# Mutations at the interface between a nanobody and a DUF3060 domain-containing protein

The target was a DUF3060 domain-containing protein from Pedobacter.

Target sequence: MNVVGSSINVVITGNCNSIKVTGAGIKVKAQGVKVIRIQGADSGVTYTSSPNKNGKAISSVSGAASYVTKVK

Starting nanobody, numbered sequentially along the chain: QVQLVESGGGLVQPGGSLRLSCAASGFTLSDYNVGWFRQDPGKEREFVAALLPSGSVIAYADSVKGRFTISRDNAKNTLYLQMNNPKPEDTAVYYCARGRSGGPFSLESDYNYWGQGTQVTVSS

Nothing was measured in the laboratory, and every structure and outcome described here was a computational prediction.

## CDR2 and the target strand

The first round introduced S56T/V57L/F105H, a variant expected to bind much more weakly than the starting sequence. Originally, Ser56 in CDR2 hydrogen-bonded to the target's Thr13, Val57 lay against its Met1 and Ile12, and Phe105 in CDR3 covered its Met1, Val3 and Val10. The variant could not be placed reliably. Histidine may have been too polar for that hydrophobic surface, although the three mutations were not separated.

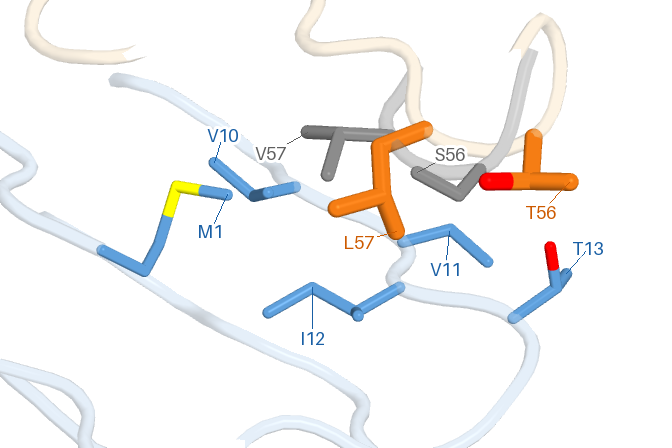
V57L and S56T laid onto the parent pose near Met1, Ile12 and Thr13, with old side chains gray, new ones orange and target residues blue. Throughout, dashed lines are the polar contacts of just the one model drawn; a bond that most other predictions lack is treated as absent in the text.

G55S/A59T left the nanobody a far weaker predicted binder, again without a dependable pose. In CDR2, Gly55 had only grazed the target's Thr13, whereas Ala59 rested against its Val10. Both mutations added bulk and a hydroxyl group, and either might have hindered the close approach of the two backbones.

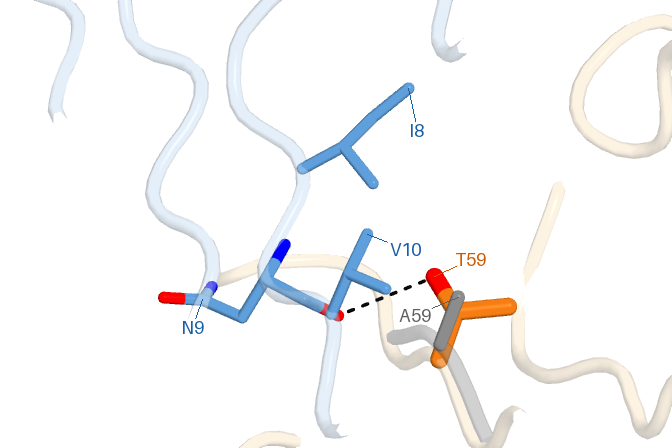
A59T beside target residues Ile8, Asn9 and Val10.

According to the model, S56K/I58T probably raised affinity, and this variant became the parent sequence. Lys56 kept the hydrogen bonds to the target's Thr13 and added packing against it, plausibly through the aliphatic part of its side chain. Thr58, like the isoleucine before it, paired through its backbone with the target's Val11 and was β-branched, a shape suited to strands. The gain could not be assigned to either mutation.

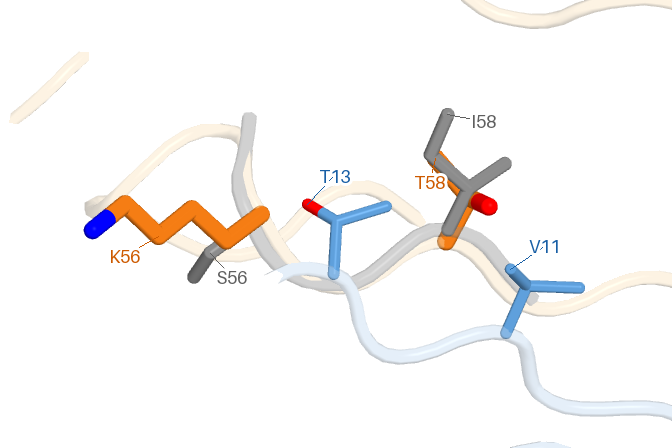
S56K and I58T with target residues Val11 and Thr13.

The T58Y variant was predicted to bind much less tightly than the parent sequence. Thr58 had been hydrogen-bonded to the backbone of the target's Val11, but tyrosine yielded no trustworthy complex. The side chain therefore appeared to matter even where the contact ran through the main chain, perhaps by influencing how the strand settled.

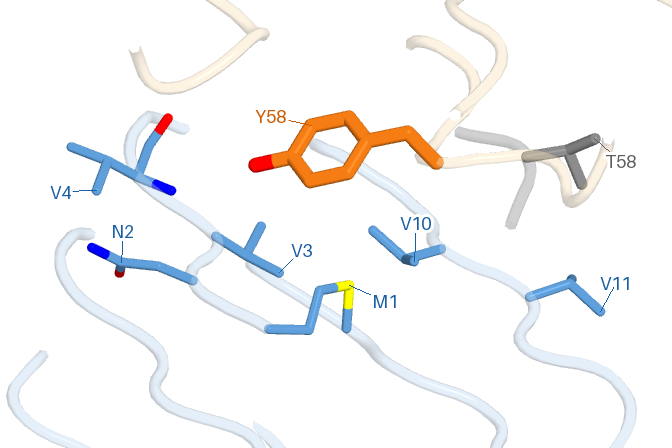
T58Y laid onto the parent pose, with target residues including Val10 and Val11.

## CDR3 and the hydrophobic surface

Relative to the parent sequence, P104G was probably the stronger binder, and it was carried forward. Pro104 in CDR3 had leaned against the target's Val4, while glycine made no persistent contact, so the contacts did not explain the gain. A more flexible backbone may have allowed the neighbouring Phe105 to sit more comfortably.

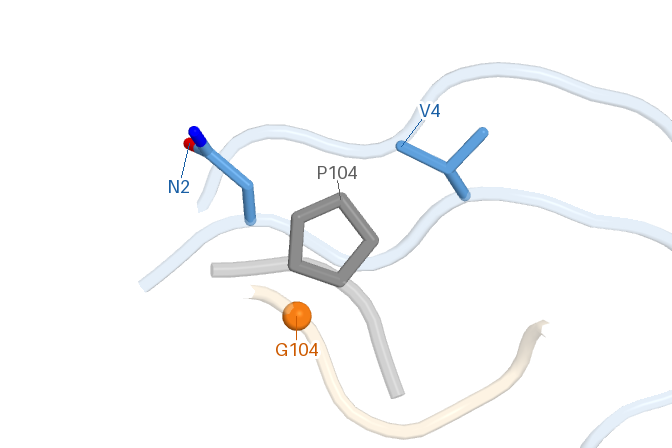
P104G near target residues Asn2 and Val4.

One would expect T58I/A59D/F105N to bind far more weakly than the parent sequence. No reliable pose emerged. Isoleucine merely restored the original residue opposite the target's Val11, but the other mutations put a charge where Ala59 had met the target's Val10 and an amide where Phe105 had covered its Met1, Val3 and Val10. Burying such groups against hydrocarbon is generally costly.

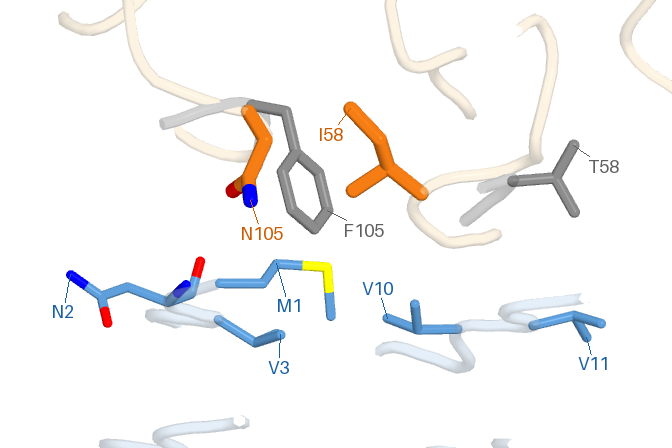
F105N and T58I laid onto the parent pose near target residues Met1, Val3, Val10 and Val11.

T58F/A59F made the nanobody a weaker predicted binder. Phe58 kept the backbone bond to the target's Val11 and also lay against that residue, while Phe59 reached its Ile8 as well as Val10. Elsewhere, the framework's Phe47 lost target Ile8, Asp62 lost its backbone bond to target Ser7, and Phe105 exchanged target Val3 for Ile8. The new rings thus seemed to gain contacts at their neighbours' expense. Since a pose survived with Phe58, bulk alone did not account for the earlier tyrosine result.

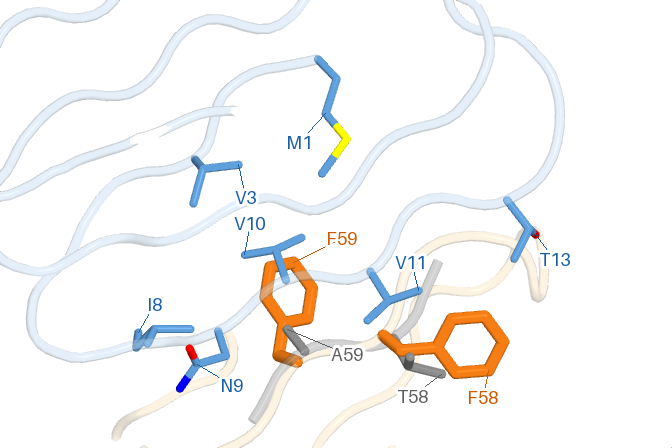
A59F and T58F with target residues including Ile8, Val10 and Val11.

In the model, P53A/R100S/S106A probably increased affinity, and all three mutations entered the parent sequence. Neither position 53 in CDR2 nor position 100 in CDR3 held a lasting target contact, before or after. Ser106 had hydrogen-bonded to the backbone of the target's Val4, whereas alanine only brushed its Val4 and Ile8. That bond was evidently dispensable, but the contacts did not explain the improvement, which may have involved loop conformation.

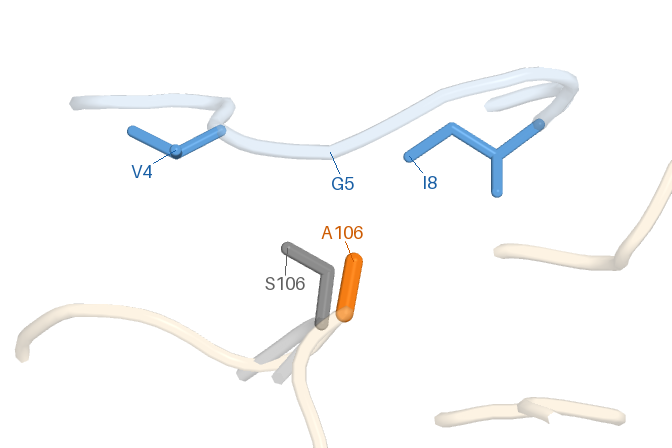
S106A near target residues Val4, Gly5 and Ile8.

The F105V variant was computed to bind less tightly than the parent sequence. Where phenylalanine had spanned the target's Met1, Val3 and Val10, valine made only a glancing contact with its Asn2. The binder's Ala106 and Leu107 settled against target Ile8 and Val4, respectively, without making up the loss. This single mutation suggested that position 105 needed reach as well as hydrophobicity.

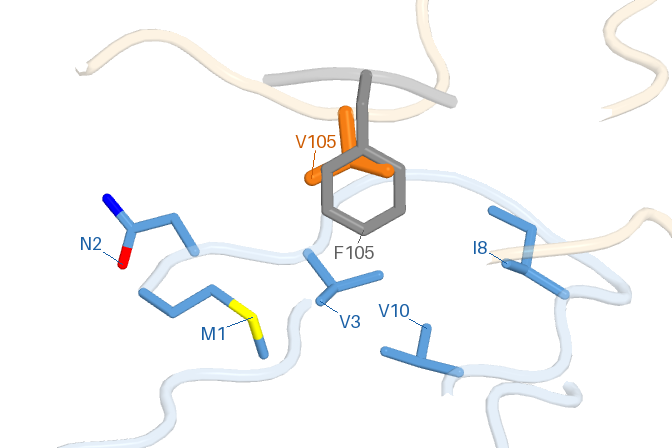
F105V with target residues including Met1, Asn2, Val3 and Val10.

Against the parent sequence, L52M/A59L/L107Y was probably much the weaker binder, and its position on the target was uncertain. Leu52 in CDR2 had contacted the target's Met1, Ala59 its Val10, and Leu107 in CDR3 had skimmed its Val4 and Gly5. All three replacements were largely hydrophobic, which pointed to shape rather than polarity without implicating any one site.

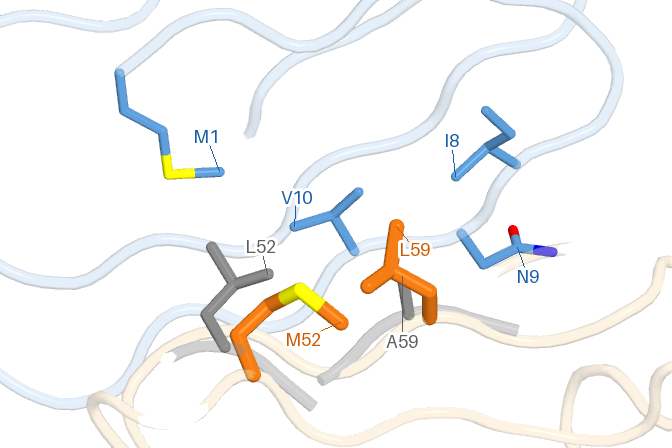
A59L and L52M near target residues Met1, Ile8, Asn9 and Val10.

## Backbone pairing along positions 56 to 58

V57P/T58S was expected to weaken binding greatly. Pro57 retained valine's contacts with the target's Met1 and Ile12 and added its Gly14 and Cys16, but the strand pairing slipped by two residues. On the target, the backbone partner of position 58 moved from Val11 to Thr13, that of Tyr60 from Asn9 to Val11, and that of Asp62 from Ser7 to Asn9. Lys56 lost its bonds to target Thr13, and Phe47 left target Ile8. The new contacts apparently could not replace the original register.

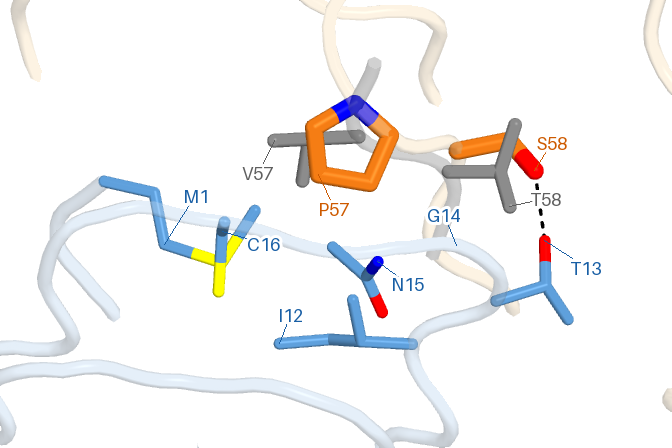
V57P and T58S near target residues Met1, Ile12, Thr13 and Cys16, with the old binder laid onto the new pose.

V57P alone also left the nanobody a far weaker predicted binder, this time with no settled pose. Proline was therefore sufficient for a large loss. Valine had fitted against the target's Met1 and Ile12, and a ring that restricts the backbone plausibly distorted the strand between the hydrogen-bonding positions 56 and 58.

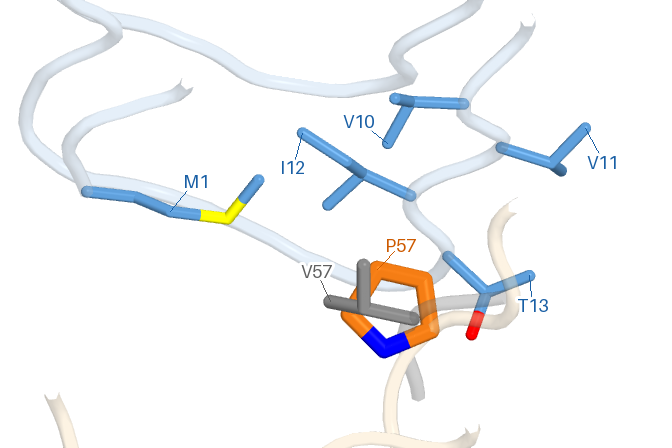
V57P laid onto the parent pose near target residues Met1, Ile12 and Thr13.

The model indicated that K56L/T58N probably lowered affinity. Leu56 and Asn58 preserved the hydrogen bonds to the target's Thr13 and Val11, yet Phe105 lost contact with its Met1. Asparagine favours strands less than threonine does and may have altered the seating of the nanobody, although the leucine could also have contributed.

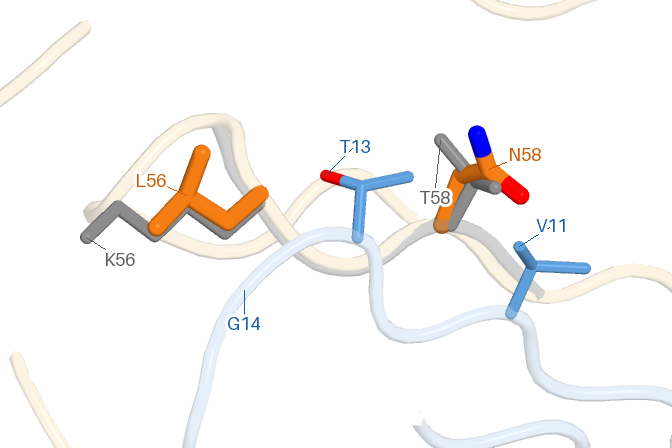
K56L and T58N with target residues Val11, Thr13 and Gly14.

## Side chains around the target's Met1 and Val10

The L52R/T58I variant was predicted to bind far less tightly than the parent sequence. Arg52 still lay against the target's Met1, and Ile58 still paired with its Val11, but Phe105 again lost target Met1. These modest changes did not fully explain so large a drop. A charge beside the hydrophobic patch and the loss of Thr58 were both possible causes.

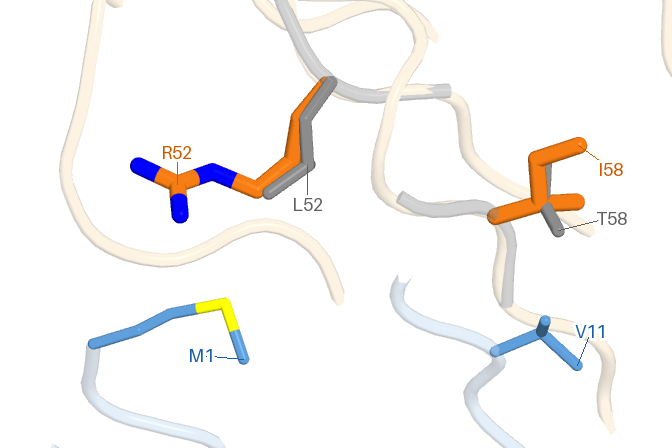
T58I and L52R with target residues Met1 and Val11.

Compared with the parent sequence, T58V/A59E/F105Y was probably a much weaker binder, and no convincing complex formed. Valine preserved threonine's shape opposite the target's Val11. Glutamate, however, brought a charge to the site facing its Val10, and tyrosine added a hydroxyl to the ring that had covered its Met1, Val3 and Val10. Tyrosine's own effect remained unresolved.

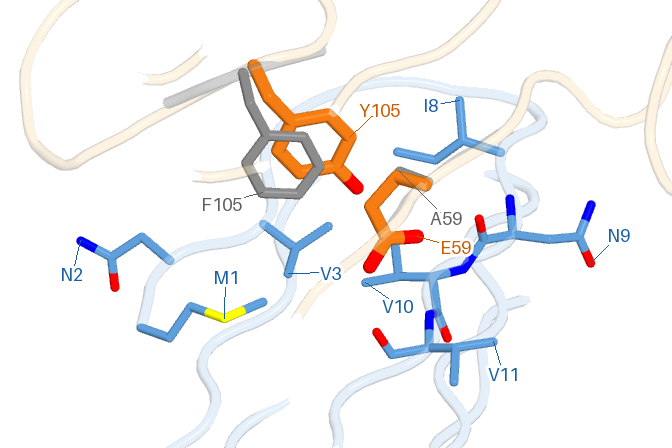
F105Y and A59E laid onto the parent pose near target residues Met1, Val3 and Val10.

One would expect L52Q/F105D to bind much more weakly than the parent sequence. Leu52 and Phe105 had both contacted the target's Met1, and the variant lacked a credible pose. Replacing them with an amide and a carboxylate presumably stripped much of the nonpolar cover from that methionine and from the target's Val3 and Val10.

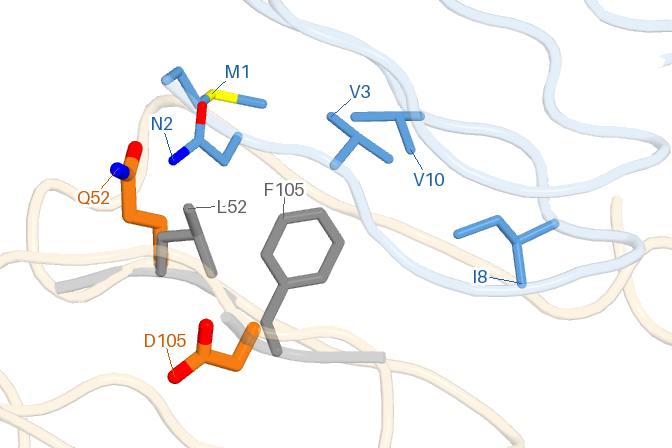
F105D and L52Q laid onto the parent pose near target residues Met1, Val3 and Val10.

L52V/V57E made the nanobody a much poorer predicted binder, with no well-defined placement. Valine shortened the side chain that had reached the target's Met1, while glutamate put a charge where Val57 had met its Met1 and Ile12. Either mutation could have undermined this hydrophobic cluster.

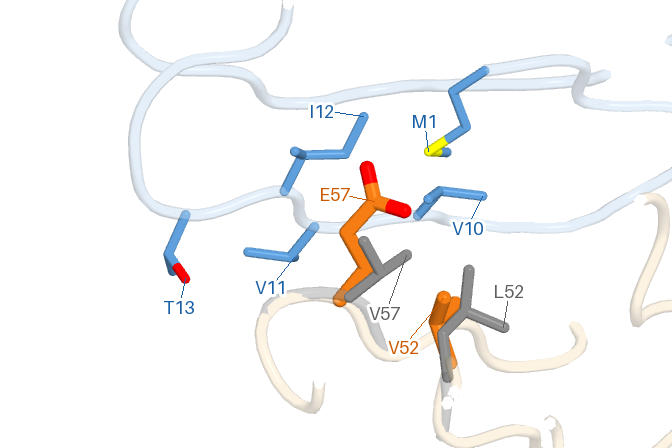
V57E and L52V laid onto the parent pose near target residues Met1 and Ile12.

By the model's estimate, K56Q/F105Q probably reduced affinity sharply. The pose was unresolved. Glutamine could in principle have maintained the backbone bonds of Lys56 to the target's Thr13, as serine and leucine had done. Losing the Phe105 ring from the target's Met1, Val3 and Val10 seemed the likelier cause, although this round did not isolate it.

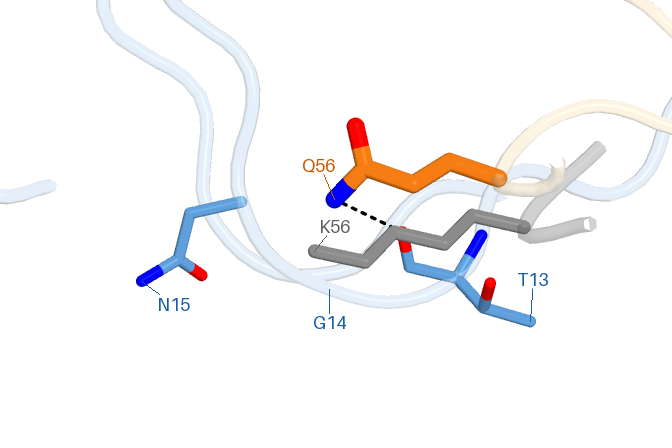
K56Q beside target residues Thr13, Gly14 and Asn15.

The V57R variant was computed to bind far less tightly than the parent sequence and could not be positioned with confidence. A long, charged side chain had replaced the compact valine against the target's Met1 and Ile12. Together with the proline result, this suggested that the site required both a nonpolar side chain and a backbone suited to a strand.

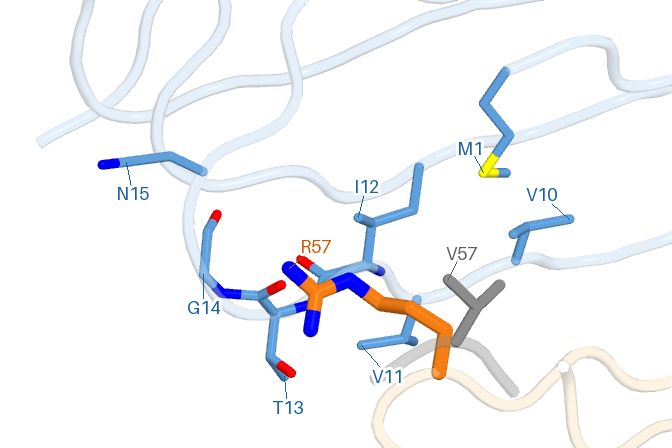
V57R laid onto the parent pose near target residues Met1, Ile12 and Thr13.

## The interface as a whole

The best design carried P53A/S56K/I58T/R100S/P104G/S106A. It was predicted to bind far more tightly than the starting nanobody, with a confidently modelled interface.

Final sequence: QVQLVESGGGLVQPGGSLRLSCAASGFTLSDYNVGWFRQDPGKEREFVAALLASGKVTAYADSVKGRFTISRDNAKNTLYLQMNNPKPEDTAVYYCARGSSGGGFALESDYNYWGQGTQVTVSS

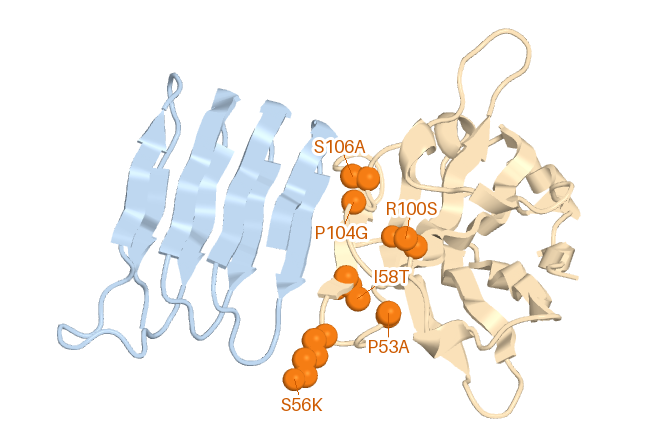
The whole final complex, with the target pale blue, the binder pale orange and side chains that differ from the start shown as orange spheres.

The predictions favoured a binder that paired with the target's backbone in one register: Lys56 with target Thr13, Thr58 with Val11, Tyr60 with Asn9 and Asp62 with Ser7. The framework's Asp62 and Lys65 added hydrogen bonds to target Asn9, and Phe47 lay against target Ile8, although no framework position was varied. Lysine and threonine were the preferred pair at positions 56 and 58.

Beside this strand, the predictions favoured nonpolar side chains of matching size: Leu52 against the target's Met1, a compact Val57 against its Met1 and Ile12, a small Ala59 against its Val10, and the Phe105 ring across its Met1, Val3 and Val10. The evidence was most direct for positions 57 and 105, since 52 and 59 were changed only in combination. Glycine was preferred to proline at 104, and Ala53, Ser100 and Ala106 were favoured as a group.

The mutations to avoid, on these predictions, were proline or arginine at 57, tyrosine at 58 and a shortening to valine at 105. Variants that enlarged position 59 or brought polar or charged groups onto the hydrophobic patch also fared consistently worse, and additional contacts brought no predicted benefit when they displaced the existing strand pairing.